A binder to this site must cover exposed aliphatic and aromatic side chains on helices and loops while accommodating the charged and polar groups among them. The target is a LAGLIDADG homing endonuclease from Floccifex, possibly just one domain of it, and the binder is a nanobody. Nothing here is measured: all structures and binding effects are predicted.

Target sequence: MEFAQTKEILNDLLFQYNGNGDTKPGILKVTEAMGGCFYLTYQNEKGKQNIKIDPSQFTCKGTLAKYILNLVF

Starting nanobody: QVQLVESGGGLVQAGGSLRLSCAASGFSSDYIDDHWYRQAPGKEREWVAAILSSKGTTHYADSVKGRFTISRDNAKNTVYLQMNSLKPEDTAVYYCNVLIFENDEDYDHYWGQGTQVTVSS

Predicted starting complex, target first:
């Protein structure tokens, strides 16, 4: 997927599923990384996690959203 | 056009039970994730439970484990939250959230308007 399209999806998921607060599963932060990648910070039952998102590994919006939300919830 | 209809809220004494419903219509997809959230006055919105058809699993917040059960009736396209052993701390507006994955190409998300649950001591 393109960098801009990936950014749009990550920011949409952050807005809709924001995990503010220590006990709330959700997405906490999206940051741009070197090489056209992103870092996604999220919270789940295992605590606070940080992962790298490489747009080149995804072809479709639905696949990206499914991957992320299955990690977070 | 997707529609969500929430129901089942009300006033109940501590120790009682309620069953919330979230009926969804207007889509055709095999991949639907359902979440329940709640928000008490002056507090942040709190995640409660999920039934994730994309993973085939159910999940619960620690504060409700053993008391609440999420389930789905696929024939009615309806998700239920069975709430047992209710406590005053469970008092909140409960929201249904639905995430729909359309052929892995795209996704959409929808929120219900909420249903009030009040647990008196």
């Amino acid at each position: 997927m393109e960098f801009a399209q990936t950014k749009e999806i990550l920011n949409d998921l952050l807005f809709q599923y924001n995990g503010n607060g220590d006990t709330k599963p959700g997405i906490l932060k999206v940051t741009e990384a070197m090489g056209g990648c992103f870092y996604l910070t999220y919270q789940n039952e295992k605590g606070k996690q940080n992962i790298k998102i490489d747009p080149s590994q995804f072809t479709c919006k639905g696949t990206l959203a499914k991957y992320i939300l299955n990690l977070v919830f | 056009q997707v529609q969500l209809v929430e129901s089942g809220g009300g006033l109940v004494q501590a120790g009682g039970s309620l069953r919330l419903s979230c009926a969804a219509s207007g889509f055709s997809s095999d991949y639907i994730d359902d979440h329940w959230y709640r928000q008490a006055p002056g507090k942040e919105r709190e995640w409660v439970a999920a039934i994730l058809s994309s993973k085939g699993t159910t999940h619960y917040a620690d504060s409700v484990k053993g008391r609440f059960t999420i389930s789905r009736d696929n024939a009615k396209n309806t998700v239920y939250l069975q709430m047992n052993s209710l406590k005053p701390e469970d008092t909140a507006v409960y929201y249904c959230n639905v995430l729909i994955f359309e052929n892995d190409e795209d996704y959409d998300h929808y929120w219900g308007q909420g249903t009030q649950v009040t647990v008196s001591s």

Numbering runs sequentially along each chain, without an antibody scheme. Every mutant is built from and compared with the parent sequence, the best design so far.

## Positions 33 and 108

What do D33L and D108S do, given that the binder's Asp33 only grazes target Asn70 and its Asp108 has no lasting contact?

The pair is predicted to boost binding and becomes the parent sequence. Leu33 rests against target Tyr17, Leu69 and Phe73, while Ser108 stays uninvolved. Leucine probably suits this hydrophobic patch better than a carboxylate, though neither mutation is tested alone.

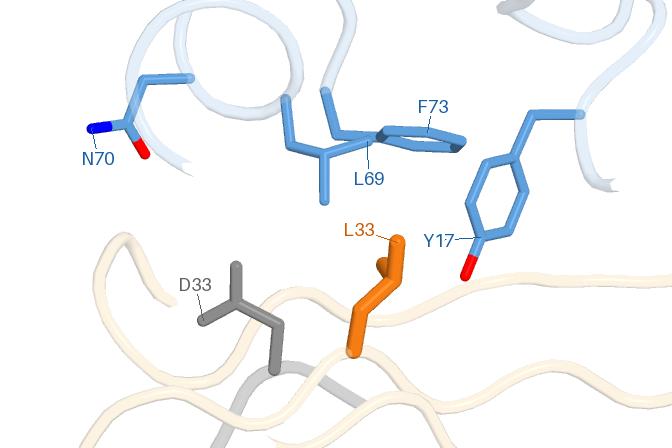
D33L, with the old side chain gray, the new one orange, and target Tyr17, Leu69, Asn70 and Phe73 blue. These views use one predicted model apiece and draw its polar contacts as dashes; the text goes by what most predictions agree on, which may be fewer bonds.

## Positions 59 and 105

Binder His59 touches target Pro25 and Phe73 and hydrogen-bonds to the latter's backbone, while binder Glu105 pairs backbones with target Gly62. What follows from H59I with E105M?

This mutant is predicted to diminish binding sharply. Met105 keeps the pairing and reaches target Cys60. Ile59 retains both nonpolar contacts but loses the hydrogen bond, a possible cause.

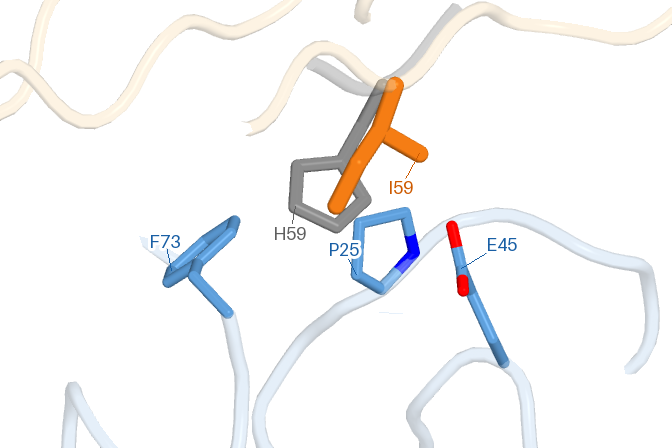
H59I beside target Pro25, Glu45 and Phe73.

## Position 52

How does L52F fare, where the binder's leucine leans on target Phe73?

It is predicted to be deleterious. The ring adds contacts with target Leu69 and Asn70, but binder Tyr31 and Ala50 lose packing, so the extra bulk may displace its neighbors.

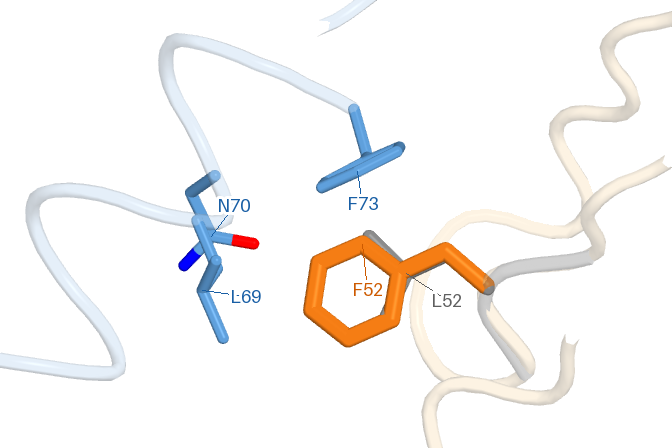
L52F near target Leu69, Asn70 and Phe73.

## Position 55

Binder Lys55 hydrogen-bonds to the backbone of target Asn70 and Phe73. What is the effect of K55W?

The mutation is predicted to diminish binding. Tryptophan lies against Asn70 but makes neither bond, and binder Thr57 loses its bond to Phe73. Lysine's amino group seems better matched to these backbone oxygens.

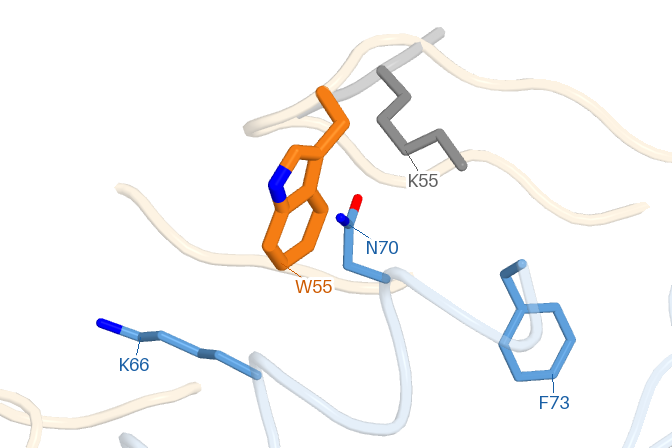
K55W with target Lys66, Asn70 and Phe73.

## Positions 30, 52, 59 and 105

What about D30M, L52H, H59G and E105W together? Binder Asp30 brushes target Lys66, Leu52 and His59 meet target Phe73, and Glu105 bonds to target Gly62.

The combination is predicted to be highly deleterious. It yields no reliable model of the complex, so the cause cannot be traced.

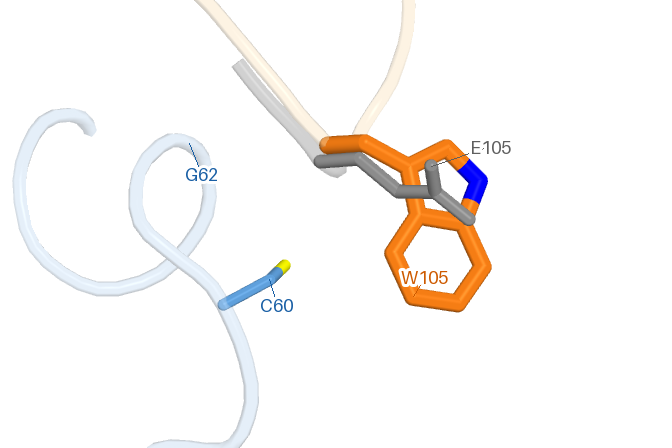
E105W near target Cys60 and Gly62.

## Positions 35 and 107

Binder His35 touches target Tyr17 and Phe73, and binder Tyr107 covers target Ile9, Leu13 and Ala65 while hydrogen-bonding to Asp12. How do H35Y and Y107P perform?

Together they are predicted to diminish binding greatly. Tyr35 keeps both partners, but Pro107 reaches only Ile9. Uncovering the hydrophobic surface between the helices is the likelier cost.

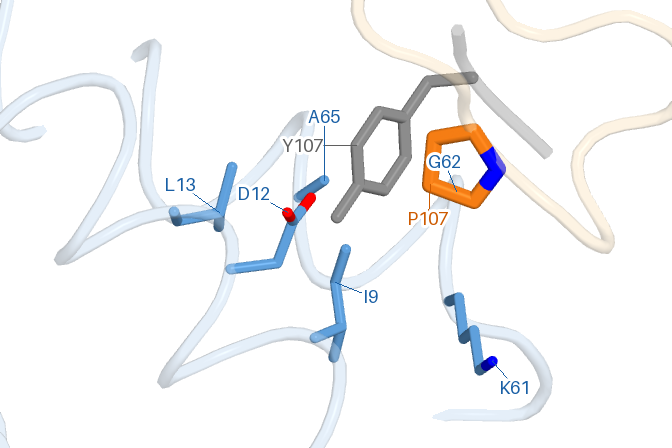
Y107P with target Ile9, Asp12, Leu13 and Ala65.

## Position 103

The binder's Asn103, in CDR3, makes only glancing contact with target Lys66. What does N103G do?

This mutation is predicted to be beneficial and joins the parent sequence. The backbone of Gly103 now hydrogen-bonds to Lys66, perhaps because glycine permits a loop shape that asparagine resists.

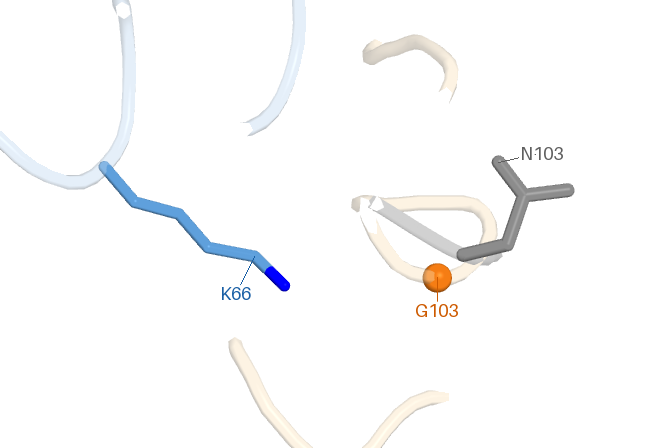
N103G beside target Lys66.

## Positions 52 and 57

What happens with L52D and T57G, when binder Leu52 touches target Phe73 and binder Thr57 hydrogen-bonds to its backbone?

The mutant is predicted to be strongly deleterious. Neither replacement holds a contact, and binder Tyr31 lets go of target Asn70. Aspartate is probably a poor neighbor for a phenyl ring, and glycine lacks threonine's hydroxyl.

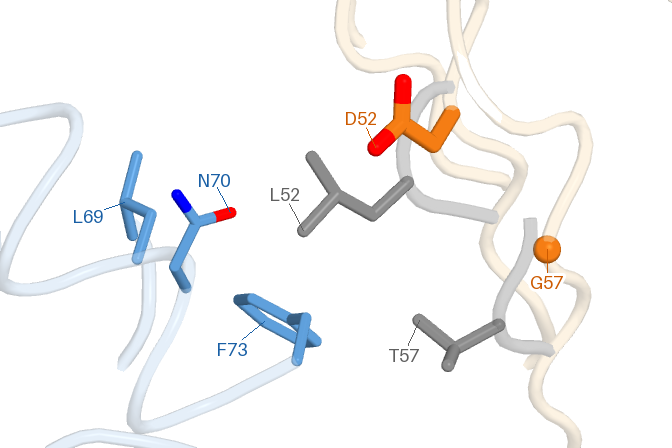
L52D and T57G near target Leu69, Asn70 and Phe73.

## Positions 31, 33, 104 and 105

How do Y31P, L33Y, D104S and E105R combine? Binder Tyr31 meets target Lys66 and Asn70, and Leu33 covers the hydrophobic patch. Binder Asp104 and Glu105 pair with the target backbone around Gly62, with Asp104 also salt-bridging Lys66.

They are predicted to diminish binding severely. Backbone pairing persists, but the salt bridge goes, Pro31 disengages and Tyr33 misses target Tyr17. Any of these losses could contribute.

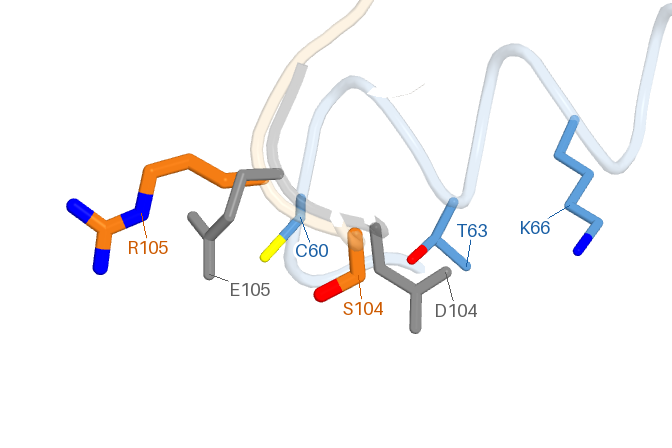
D104S and E105R with target Cys60, Thr63 and Lys66.

## Positions 52, 97, 104 and 107

What comes of L52R, N97D, D104A and Y107R? Binder Leu52 meets target Phe73, Asn97 skims target Tyr17, Asp104 bridges to target Lys66, and Tyr107 covers target Ile9 and Leu13.

This set is predicted to be very deleterious, and its placement on the target is uncertain. Putting charges against nonpolar surfaces is one plausible problem.

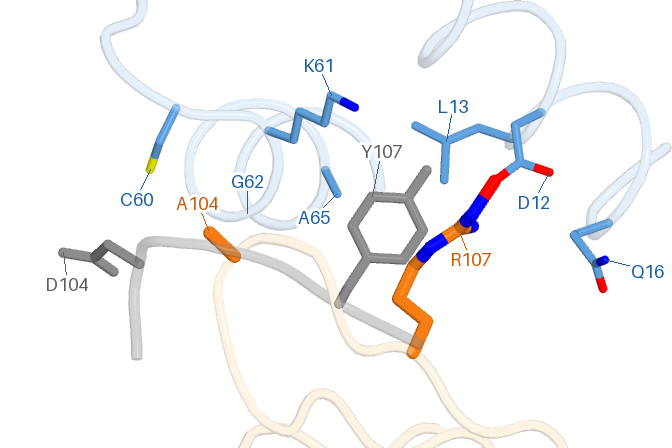
Y107R and D104A near target Asp12, Leu13, Gly62 and Ala65.

## Positions 33, 104, 106 and 107

Binder Leu33 sits on the hydrophobic patch, Asp104 bridges to target Lys66, Asp106 grazes target Lys61 and Gly62, and Tyr107 lies between the helices. What do L33Q, D104Y, D106G and Y107L bring?

They are predicted to diminish binding steeply. Without a trustworthy bound structure, no single mutation can be blamed.

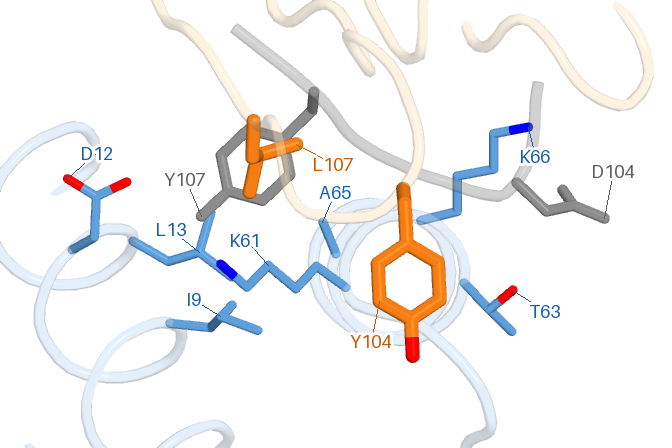
Y107L and D104Y near target Ile9, Leu13, Ala65 and Lys66.

## Position 55 again

Binder Lys55 bonds to the backbone of target Asn70 and rests on Phe73. How does the charge reversal K55D fare?

It is predicted to be strongly deleterious. Asp55 makes no stable contact, and binder Leu52 and Thr57 release Phe73. A short carboxylate cannot donate to backbone oxygens and is probably repelled by them.

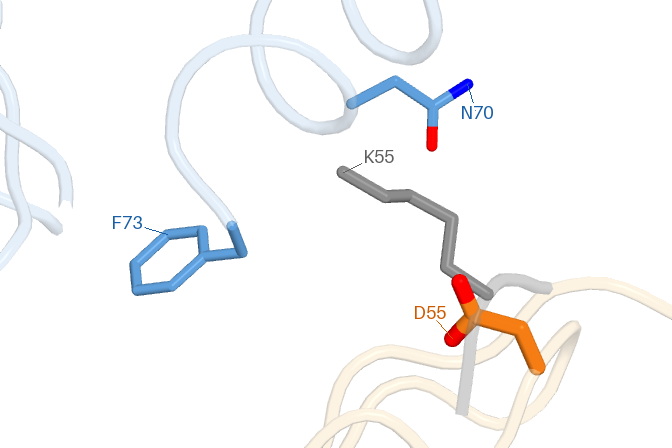
K55D beside target Asn70 and Phe73.

## Position 109

What does H109Q change, given that binder His109 hydrogen-bonds to target Asp12 and Tyr17 and touches Gln16?

The mutation is predicted to be neutral, so the parent sequence stays. Gln109 hydrogen-bonds to Gln16 instead, suggesting that this position can trade polar partners.

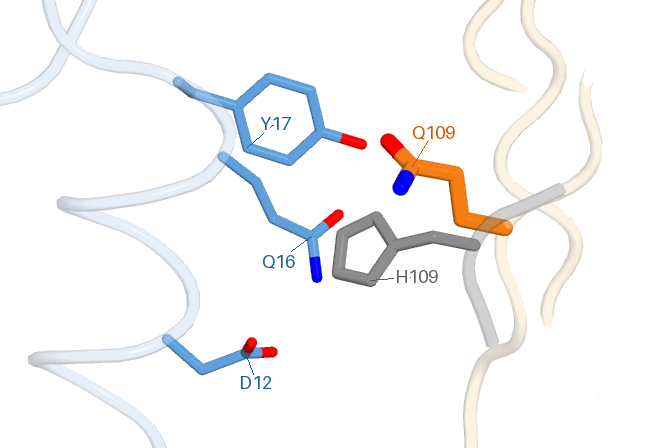
H109Q with target Asp12, Gln16 and Tyr17.

## Positions 35 and 107 again

What about H35M with Y107F? Binder His35 contacts target Tyr17 and Phe73, while binder Tyr107 bonds to target Asp12 and covers Ile9, Leu13, Lys61 and Ala65.

The pair is predicted to leave binding about the same and is not kept. Both replacements preserve the packing, though the Asp12 bond disappears. The ring at 107 thus seems more important than its hydroxyl.

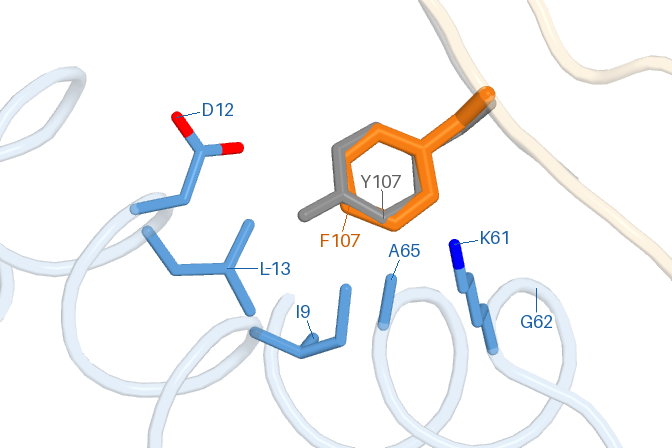
Y107F with target Ile9, Asp12, Leu13, Lys61 and Ala65.

## Positions 57 and 99

Binder Thr57 bonds to the backbone of target Phe73, and binder Leu99 touches target Tyr17 and Leu69. What results from T57S and L99V?

This mutant is predicted to diminish binding substantially. Ser57 keeps its bond, but Val99 falls short of Leu69, possibly leaving a gap. Binder His59 also loses a hydrogen bond to target Glu45.

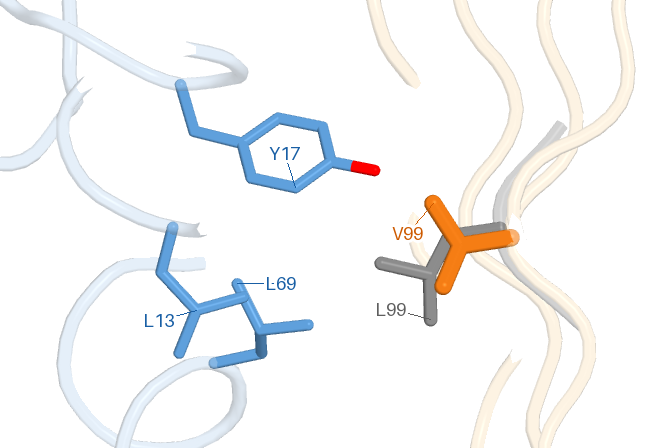
L99V near target Leu13, Tyr17 and Leu69.

## Position 50

The binder's Ala50 sits against target Phe73. What does A50K do?

It is predicted to be highly deleterious. Lys50 keeps that contact and adds a hydrogen bond to the Phe73 backbone, yet binder Leu33 loses target Tyr17 and Phe73. The long, charged side chain probably crowds the hydrophobic patch.

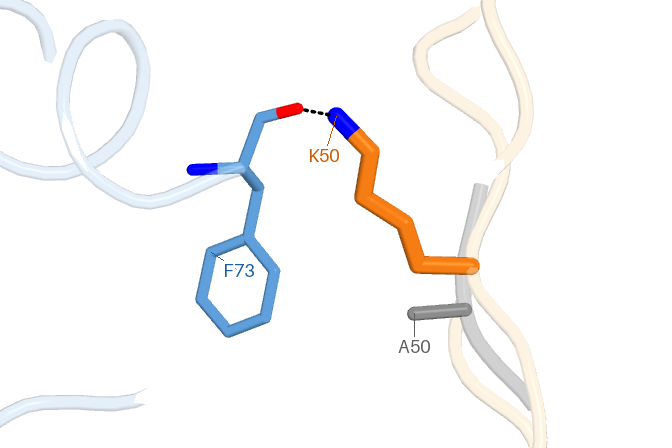
A50K beside target Phe73.

## Positions 54 and 101

How do S54Q and F101I fare, where binder Ser54 hydrogen-bonds to target Asn70 and binder Phe101 lies along target Gly62, Ala65, Lys66 and Leu69?

They are predicted to boost binding and enter the parent sequence. Gln54 only brushes Asn70, and Ile101 keeps all its partners except Leu69. The contacts do not explain the gain.

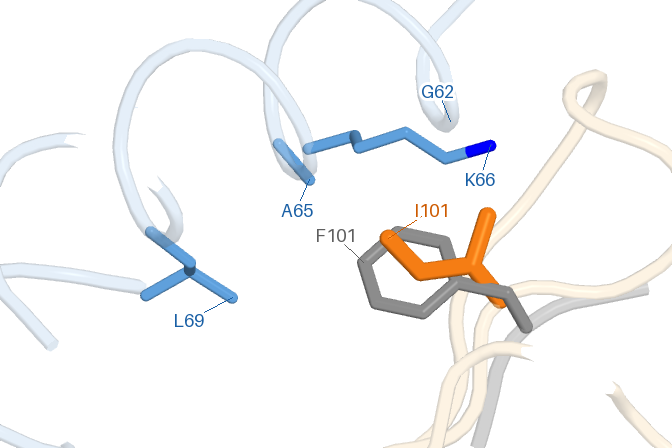
F101I with target Gly62, Ala65, Lys66 and Leu69.

## Positions 32, 54, 102 and 109

What follows from I32V, Q54P, E102P and H109S? Binder Ile32 and Glu102 lack lasting contacts, Gln54 skims target Asn70, and His109 bonds to target Asp12 and touches Gln16.

The mutant is predicted to be beneficial and is kept. Ser109 hydrogen-bonds to Gln16 and binder Asn97 to target Tyr17, while the other new residues make no persistent contact. The prolines may stiffen their loops, but no mutation can be credited individually.

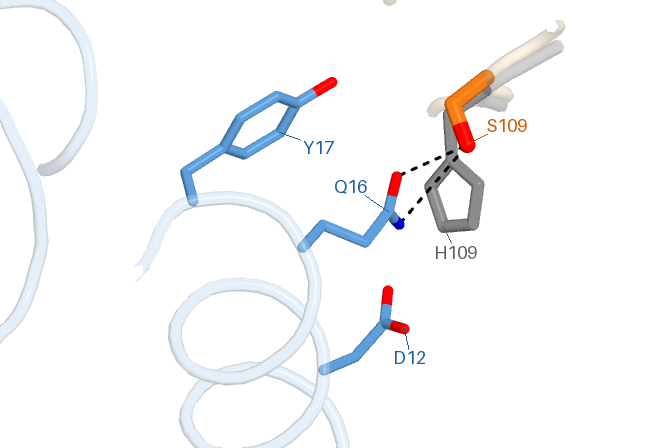
H109S with target Asp12, Gln16 and Tyr17.

## What the target wants

This last mutant is the best overall, predicted with a confident interface to bind far better than the starting nanobody.

Final sequence: QVQLVESGGGLVQAGGSLRLSCAASGFSSDYVLDHWYRQAPGKEREWVAAILSPKGTTHYADSVKGRFTISRDNAKNTVYLQMNSLKPEDTAVYYCNVLIIPGDEDYSSYWGQGTQVTVSS

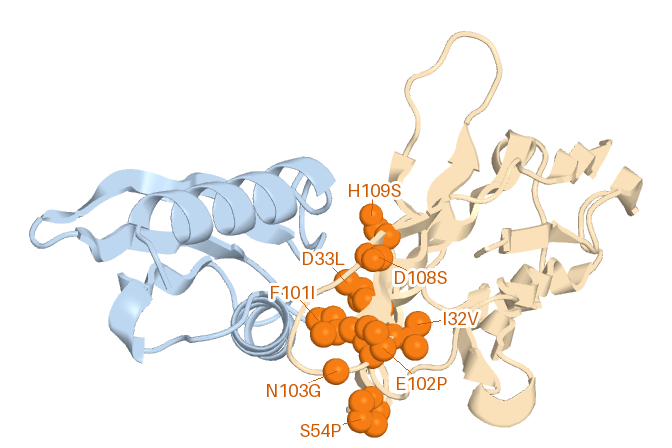
The final complex, with the target pale blue, the binder pale orange and side chains that differ from the start as orange spheres.

The predictions favor close nonpolar coverage of target Tyr17, Leu69 and Phe73, using binder leucines at 33, 52 and 99, a small alanine at 50, and histidine or methionine at 35. Around that patch they favor hydrogen bonds from binder Tyr31, Lys55, Thr57 and His59 to target Asn70 and the Phe73 backbone.

In CDR3, they favor an aromatic ring at 107 over target Ile9, Leu13 and Ala65, and a hydrophobic residue at 101. Binder Gly103 and Asp104 engage target Lys66, while positions 104 and 105 pair with the target backbone from Lys61 to Thr63. Position 109 accepts several polar side chains.

The predictions argue against extra bulk at 50 or 52, charge on the hydrophobic patch, and tryptophan or aspartate at 55. Shortening 99 and removing the ring at 107 also look costly, although that evidence comes only from combined mutations.